The target surface covered by the binder joins a helical face, rich in phenylalanine and leucine, to an exposed strand edge and the loops beside it. It belongs to 4a-hydroxytetrahydrobiopterin dehydratase from Leptospira, an enzyme that helps recycle the tetrahydrobiopterin cofactor. Every structure here is modelled, and every verdict on binding comes from a computed estimate of the interface, not from a measurement.

Target sequence: MSANRPQALTPTELEEVLKKLTQWKIVTENQIQKLARELRFKDFKEAFVFLNKVAEISEKFDHHAEIYNTYNFVRILLYTHTKTKITDLDREVAEEIEKLI

Starting binder, 75 residues: DRARYREDLRGYLEIGRAVLEGDLEEALRQARESVERFGRRPDESEAVLEEVERRIRAAMGGEPEALDFRLRYYN

The predicted pose of the binder on its target:
């Protein structure tokens, strides 16, 4: 059944995502576009709390972000690996992550 | 693969919890478990573990950015 399959976002839809998620941007790594969010928290404790909540979201949606963390800095990257593209599921997860901030 | 992603993230979060609690022995225990899960050759695992342990001690000893975590998987 394809009704709930992640769908790659068109360039226009990507523009709409970035208009709503103003602190997110598109980055390109090895020719793959990804939604990116970089955060600096007050300290490691605050970054750690955030990462635990991101883990909960990832399990809820069965969709997992690339994560980098050192001390108070966190980078989240989202794309759908099986499509090598940003999809509507990536948008949805990004929206949920932004609610944590 | 997804199971590995979950194990790696959980391992890092357990190290992080131990660091926040000031529990060096637990942080080192969690680091060993994480390194051993990757199935490396014994000499490679010890080298990786020595580096991770050094970073944990540094992070808890006033160099908080000495410890980092990178997880690249998804789906």
């Amino acid at each position: 059944m394809s009704a709930n399959r992640p769908q790659a976002l068109t360039p226009t839809e990507l523009e709409e995502v970035l208009k709503k998620l103003t602190q997110w941007k598109i980055v390109t790594e090895n020719q793959i576009q990804k939604l990116a969010r970089e955060l600096r928290f007050k300290d490691f404790k605050e970054a750690f709390v955030f990462l635990n909540k991101v883990a909960e979201i990832s399990e809820k949606f069965d969709h997992h972000a690339e994560i980098y963390n050192t001390y108070n800095f966190v980078r989240i990257l989202l794309y759908t690996h099986t499509k090598t593209k940003i999809t509507d599921l990536d948008r949805e997860v990004a929206e949920e992550i932004e609610k944590l901030i | 693969d997804r199971a590995r992603y979950r194990e790696d993230l959980r391992g890092y979060l357990e190290i992080g919890r131990a660091v926040l609690e000031g529990d060096l022995e637990e942080a080192l225990r969690q680091a060993r478990e994480s390194v051993e899960r990757f199935g490396r050759r014994p000499d490679e695992s010890e080298a990786v573990l020595e580096e991770v342990e050094r970073r944990i001690r540094a992070a808890m000893g006033g160099e908080p950015e000495a410890l980092d975590f990178r997880l690249r998987y998804y789906n």

On the target, Phe44, Phe48, Leu51 and Ala55 supply the helical, greasy part of the site, Glu59 and Asp62 an acidic end, and Glu66 to Thr70 the strand. The binder lays its first helix along the helical face, with Leu9, Leu13 and Leu20 inward and Arg2 and Arg6 near the acids. Its C-terminal segment, residues 64 to 75, runs beside the target strand, where binder Phe69 and Leu71 pair backbone to backbone with target Asn69 and Ile67. Each candidate below is compared with the parent, the best design so far.

### Leu13→Met and Glu65→Met

When Leu13→Met and Glu65→Met are introduced into the parent, binding to the target is predicted to decline sharply, and the parent stays. Leu13 sits against target Phe48 and Asn52; Met13 keeps both and adds Leu51. Met65 retains the backbone hydrogen bond to Thr70 and the contact with Tyr71. The contacts therefore do not explain the loss, and the pair cannot be separated.

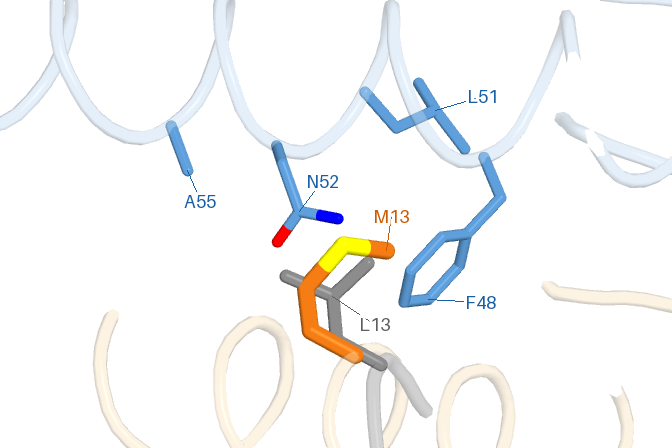
Leu13→Met, with the old side chain in gray, the new one in orange and target residues Phe48, Leu51, Asn52 and Ala55 in blue. Here and below, any dashes link polar atoms that lie close in one sampled model; some don't hold up in repeat predictions, and the text doesn't count them.

### Arg6→Ser and Tyr74→Arg

The thing to know about Arg6→Ser with Tyr74→Arg is that the pair is predicted to weaken the interaction with the target. The parent is retained. On the first helix, Arg6 forms salt bridges with target Glu59 and Asp62, whereas Ser6 only grazes Glu59 and His64. Losing a positive charge beside two acids probably contributes. Position 74, near the C-terminus, goes from slight contact to none that is steady, so its share is unclear.

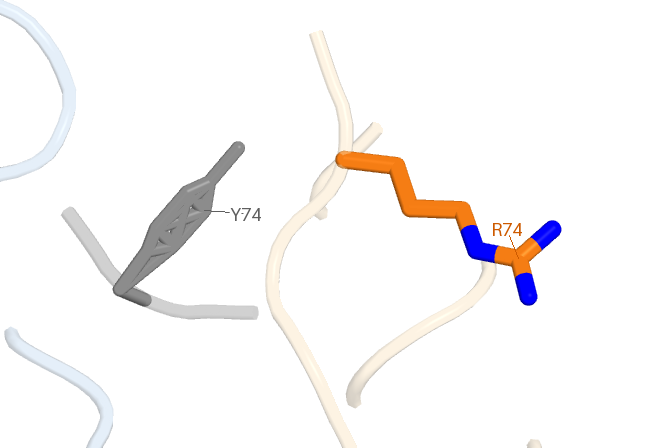
Tyr74→Arg, with the old binder laid onto the new pose and no target residue close enough to be drawn.

### Glu65→Trp and Arg72→Leu

Glu65→Trp together with Arg72→Leu has a strongly unfavorable predicted effect on binding, so the parent stands. In the loop before the binder strand, Glu65 gives a backbone hydrogen bond to target Thr70 and rests on Tyr71; Trp65 has only marginal contact with either. Leu72 still touches target Glu66, but without Arg72's charge. The bulk of tryptophan may disturb the loop, though neither substitution is tested alone.

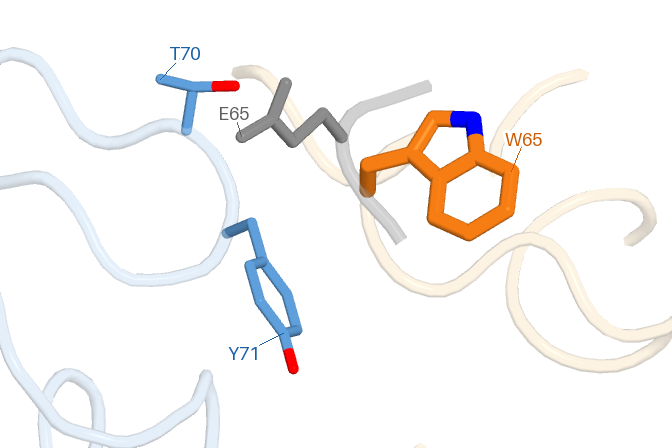
Glu65→Trp beside target residues Thr70 and Tyr71.

### Leu9→Phe and Tyr73→Pro

What Leu9→Phe and Tyr73→Pro produce, where the target is concerned, is tighter predicted binding, and the candidate becomes the new parent. Leu9 lies mid-helix against target Ala55 and Ile67; Phe9 keeps both and reaches Leu51. Pro73, in the C-terminal loop, settles against His64 and Glu66, which Tyr73 hardly meets. A larger nonpolar side chain plausibly suits the greasy pocket around position 9, but the gain belongs to the pair.

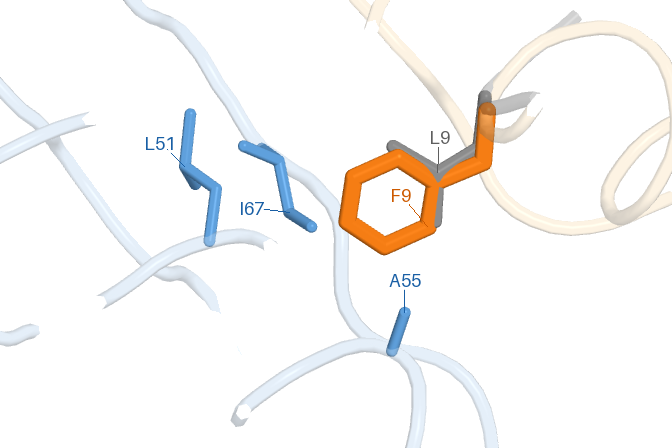
Leu9→Phe among target residues Leu51, Ala55 and Ile67.

### Pro64→Met and Glu65→Tyr

When Pro64→Met and Glu65→Tyr are introduced into the parent, predicted binding to the target holds about steady, and the parent is kept. Met64 stays against target Tyr71, as Pro64 does. Tyr65 keeps the backbone hydrogen bond to Thr70 and the contact with Tyr71, and adds a hydrogen bond to Asn72. Elsewhere, binder Leu71 loses its contact with target Ile67, which may offset the addition.

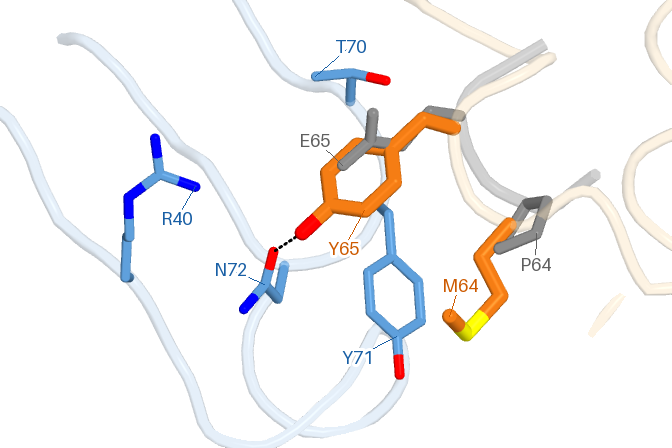
Pro64→Met and Glu65→Tyr near target residues Arg40, Thr70, Tyr71 and Asn72.

### Tyr12→His and Phe69→Asn

The thing to know about Tyr12→His with Phe69→Asn is that the pair is predicted to weaken the interaction with the target severely. The parent remains. Tyr12, on the helix, hydrogen-bonds to target Asn69 and packs against it; Phe69, on the strand, pairs with the same residue through its backbone. For the new pair, the model settles on no trustworthy placement, so there are no new contacts to interpret. Both substitutions make the side chains smaller and more polar, which may matter.

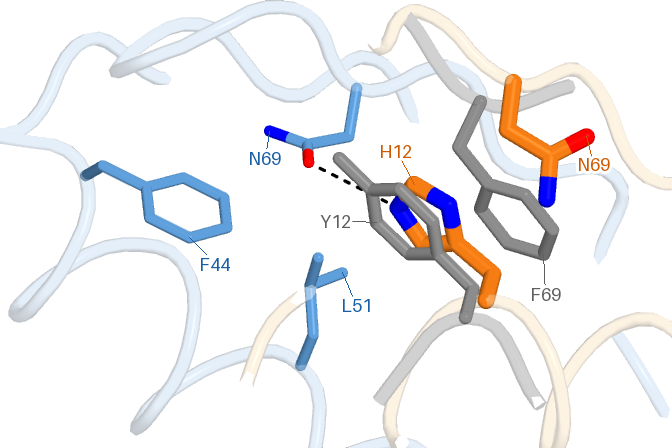
Tyr12→His and Phe69→Asn near target residues Phe44, Leu51 and Asn69.

### Phe9→Leu and Asp68→Ser

Phe9→Leu, which restores the starting residue, combined with Asp68→Ser has an unfavorable predicted effect on binding, and the parent is unchanged. Leu9 gives up target Leu51 while keeping Ala55 and Ile67. Ser68, in the loop ahead of the strand, touches Thr70 but no longer Tyr68. The smaller side chain at position 9 probably fills the pocket less well, although Ser68 may share the blame.

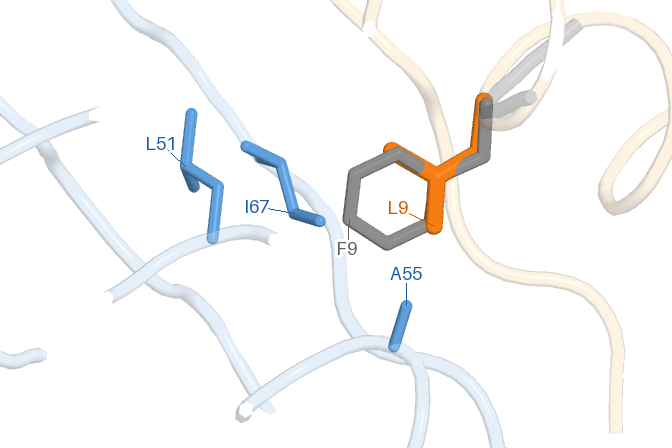
Phe9→Leu beside target residues Leu51, Ala55 and Ile67.

### Gly16→Ser and Asp68→Val

What Gly16→Ser and Asp68→Val produce, where the target is concerned, is tighter predicted binding, and this candidate takes over as the parent. Gly16 scarcely meets target Phe44 and Phe48, whereas Ser16 rests on both. Val68 keeps Asp68's contact with Tyr68 but drops Thr70. Binder Phe9 also gains target Val54, and Val19 gains Phe44. A nonpolar residue beside Tyr68 is a reasonable fit, yet the two substitutions cannot be credited separately.

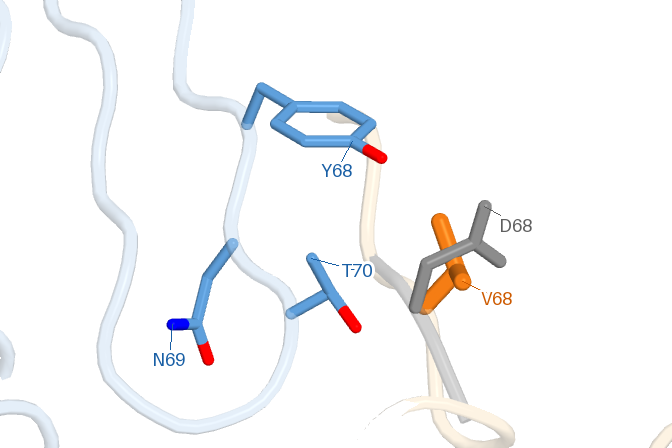
Asp68→Val near target residues Tyr68, Asn69 and Thr70.

### Arg2→Lys and Glu14→Ala

When Arg2→Lys and Glu14→Ala are introduced into the parent, predicted binding to the target stays about level, so the parent is kept. Near the start of the helix, Lys2 preserves the salt bridge with target Asp62 and the contact with His64, and also hydrogen-bonds to the backbone of Asp62. Position 14 has no steady target contact before or after. Keeping the positive charge is consistent with the small effect.

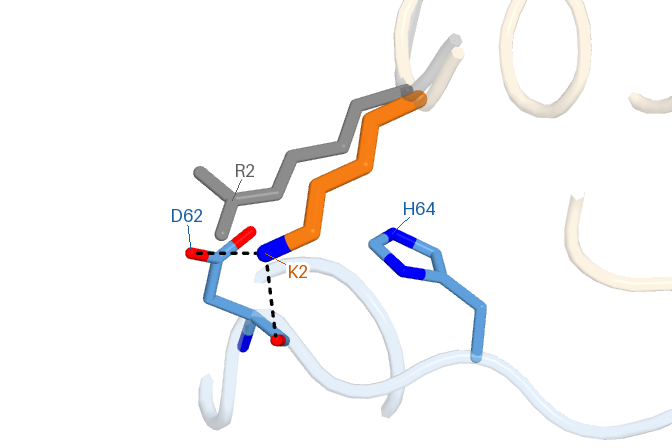
Arg2→Lys beside target residues Asp62 and His64.

### Val19→Ile and Phe69→His

The thing to know about Val19→Ile with Phe69→His is that the pair is predicted to weaken the interaction with the target greatly. The parent stays in place. Ile19 remains against target Phe44. His69 keeps the backbone pairing with Asn69 but loses the side-chain contact with Ile67. A more polar ring is likely a poorer partner for isoleucine, though the pair is tested only together.

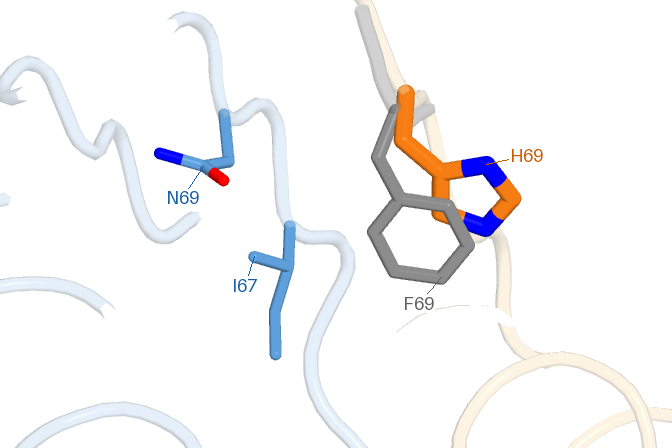
Phe69→His near target residues Ile67 and Asn69.

### Ala3→Glu and Glu46→Gly

Ala3→Glu with Glu46→Gly is predicted to be roughly neutral for binding, and the parent carries on. Position 3 is on the first helix and position 46 on the third; neither has steady target contact in either form. Binder Asn75 gains a hydrogen bond to target His81, without a clear benefit. Distance from the target probably explains the tolerance.

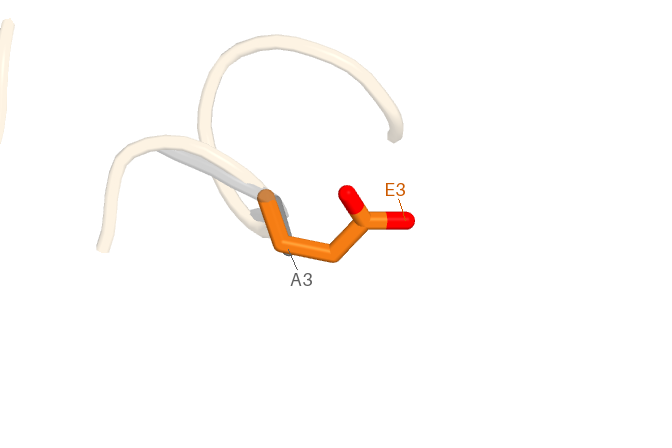
Ala3→Glu, with no target residue close enough to be drawn.

### Arg2→Lys and Val52→Leu

What Arg2→Lys and Val52→Leu produce, where the target is concerned, is essentially unaltered predicted binding; the parent is retained. Lys2 again keeps the salt bridge with target Asp62 and the contact with His64. Position 52, on the third helix, touches nothing on the target steadily in either form. Once more, a conserved charge fits the modest result.

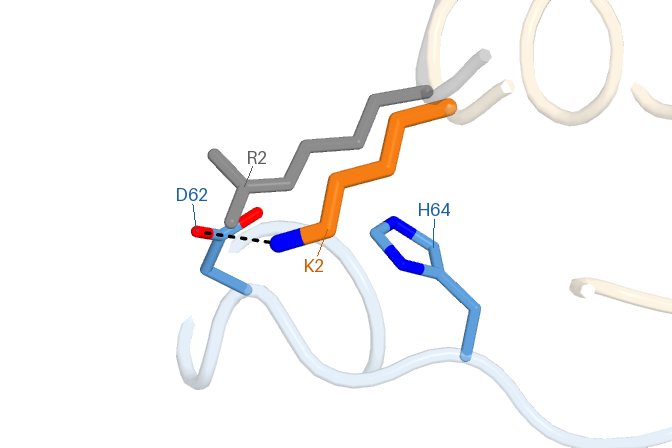
Arg2→Lys, here paired with Val52→Leu, beside target residues Asp62 and His64.

### Leu20→Met and Phe69→Gln

When Leu20→Met and Phe69→Gln are introduced into the parent, binding to the target is predicted to fall steeply, and the parent holds its place. Met20 keeps target Phe44, Lys45 and Phe48. Gln69 keeps the backbone pairing with Asn69 but loses Ile67, and binder Tyr5 and Phe9 lose Ala65 and Val54. Replacing an aromatic side chain with a polar one probably hurts, but Met20 is not cleared.

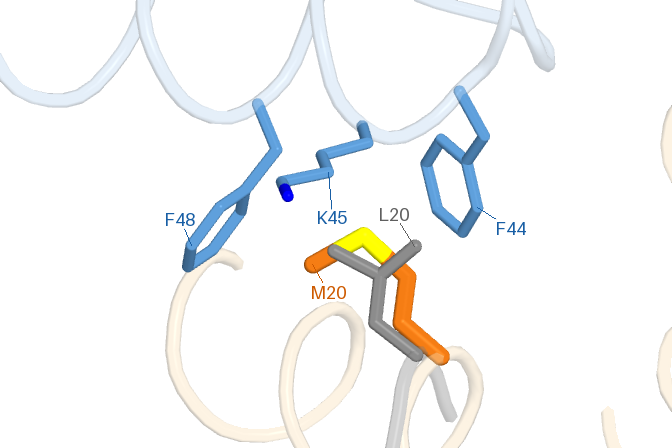
Leu20→Met against target residues Phe44, Lys45 and Phe48.

### Glu65→Arg and Leu67→Phe

The thing to know about Glu65→Arg with Leu67→Phe is that together they are predicted to weaken the interaction with the target markedly. The parent is unchanged. Arg65 keeps its backbone hydrogen bond to target Thr70 and its contact with Tyr71. Leu67 also gives Thr70 a backbone hydrogen bond, which Phe67 loses, leaving only light contacts. The larger ring may fit this loop poorly.

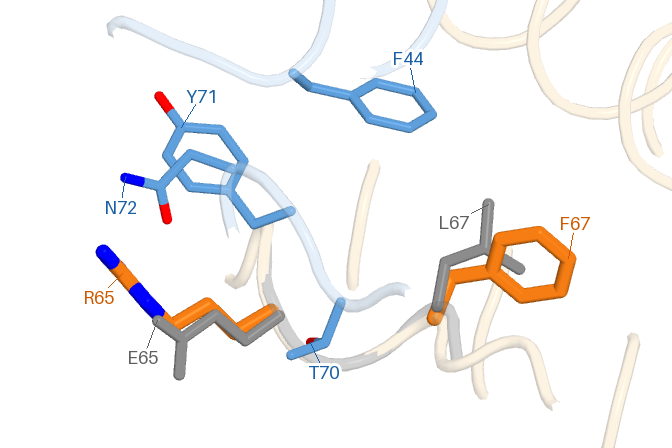
Glu65→Arg and Leu67→Phe near target residues Phe44, Thr70, Tyr71 and Asn72.

### Arg70→Gln and Arg72→Gln

Arg70→Gln and Arg72→Gln together are predicted to be about neutral for binding, so the parent continues. Gln70, on the strand, stays against target Tyr68 and gains a hydrogen bond to Glu66. Gln72, just beyond, still rests on Glu66. Polar, uncharged side chains appear able to stand in for both arginines.

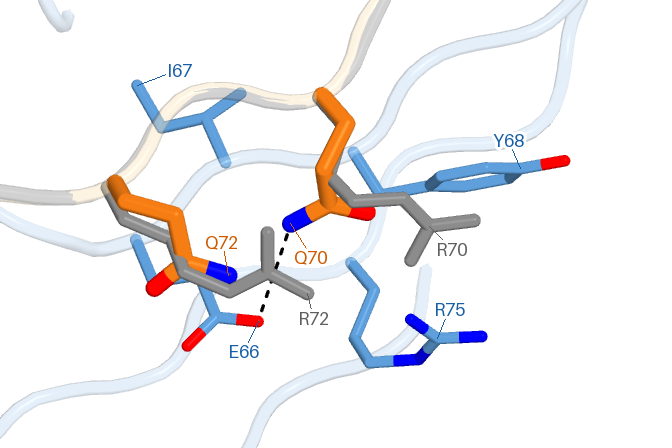
Arg70→Gln and Arg72→Gln near target residues Glu66, Ile67, Tyr68 and Arg75.

### Arg2→Glu and Arg17→Lys

What Arg2→Glu and Arg17→Lys produce, where the target is concerned, is nearly unaltered predicted binding, and the parent is kept. Glu2 replaces a salt bridge to target Asp62 with a nearby like charge, while still touching His64. Lys17 keeps Arg17's contact with Phe48. The lost salt bridge would suggest a penalty that does not appear; position 2 may simply contribute little.

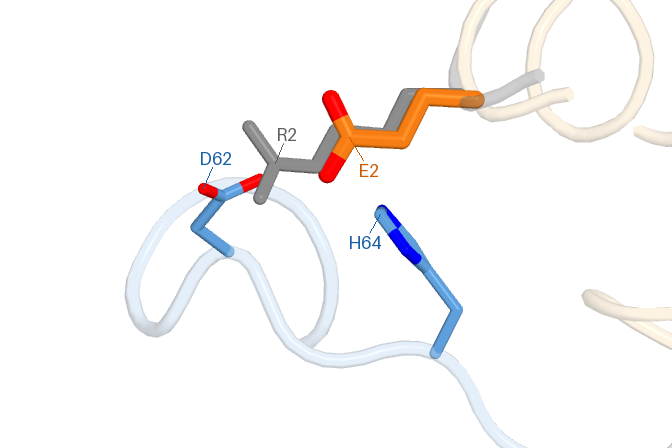
Arg2→Glu beside target residues Asp62 and His64.

### The overall best and what the target favors

The best design overall is the one carrying Leu9→Phe, Gly16→Ser, Asp68→Val and Tyr73→Pro, with predicted binding far better than that of the starting binder.

Final binder: DRARYREDFRGYLEISRAVLEGDLEEALRQARESVERFGRRPDESEAVLEEVERRIRAAMGGEPEALVFRLRPYN

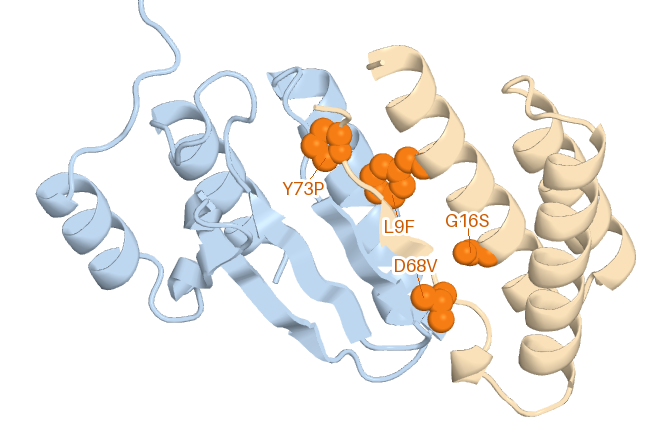
The whole final complex, with the target in pale blue, the binder in pale orange and the side chains that differ from the start as orange spheres.

The predictions favor a binder that meets the target's helical face with nonpolar side chains and keeps its strand beside target residues 67 to 69. At binder position 9, phenylalanine looks better than leucine in both directions tested, each time with a companion change. Position 69 appears to need its phenylalanine: asparagine, histidine and glutamine all accompany large predicted losses, even where the backbone pairing survives. Position 68 seems to favor valine, and a small serine at 16 and proline at 73 belong to improved pairs.

Arg6 is worth keeping near Glu59, though its loss is tested only alongside another change. At position 65, tyrosine is tolerated, while methionine, tryptophan and arginine each appear in much weaker pairs. Leucine at 13, 20 and 67 and tyrosine at 12 are prudent to retain, on similarly shared evidence. Position 2 accepts either charge, and glutamine serves at 70 and 72. What to avoid, above all, is a polar side chain at position 69; preserved contacts alone do not guarantee a good prediction.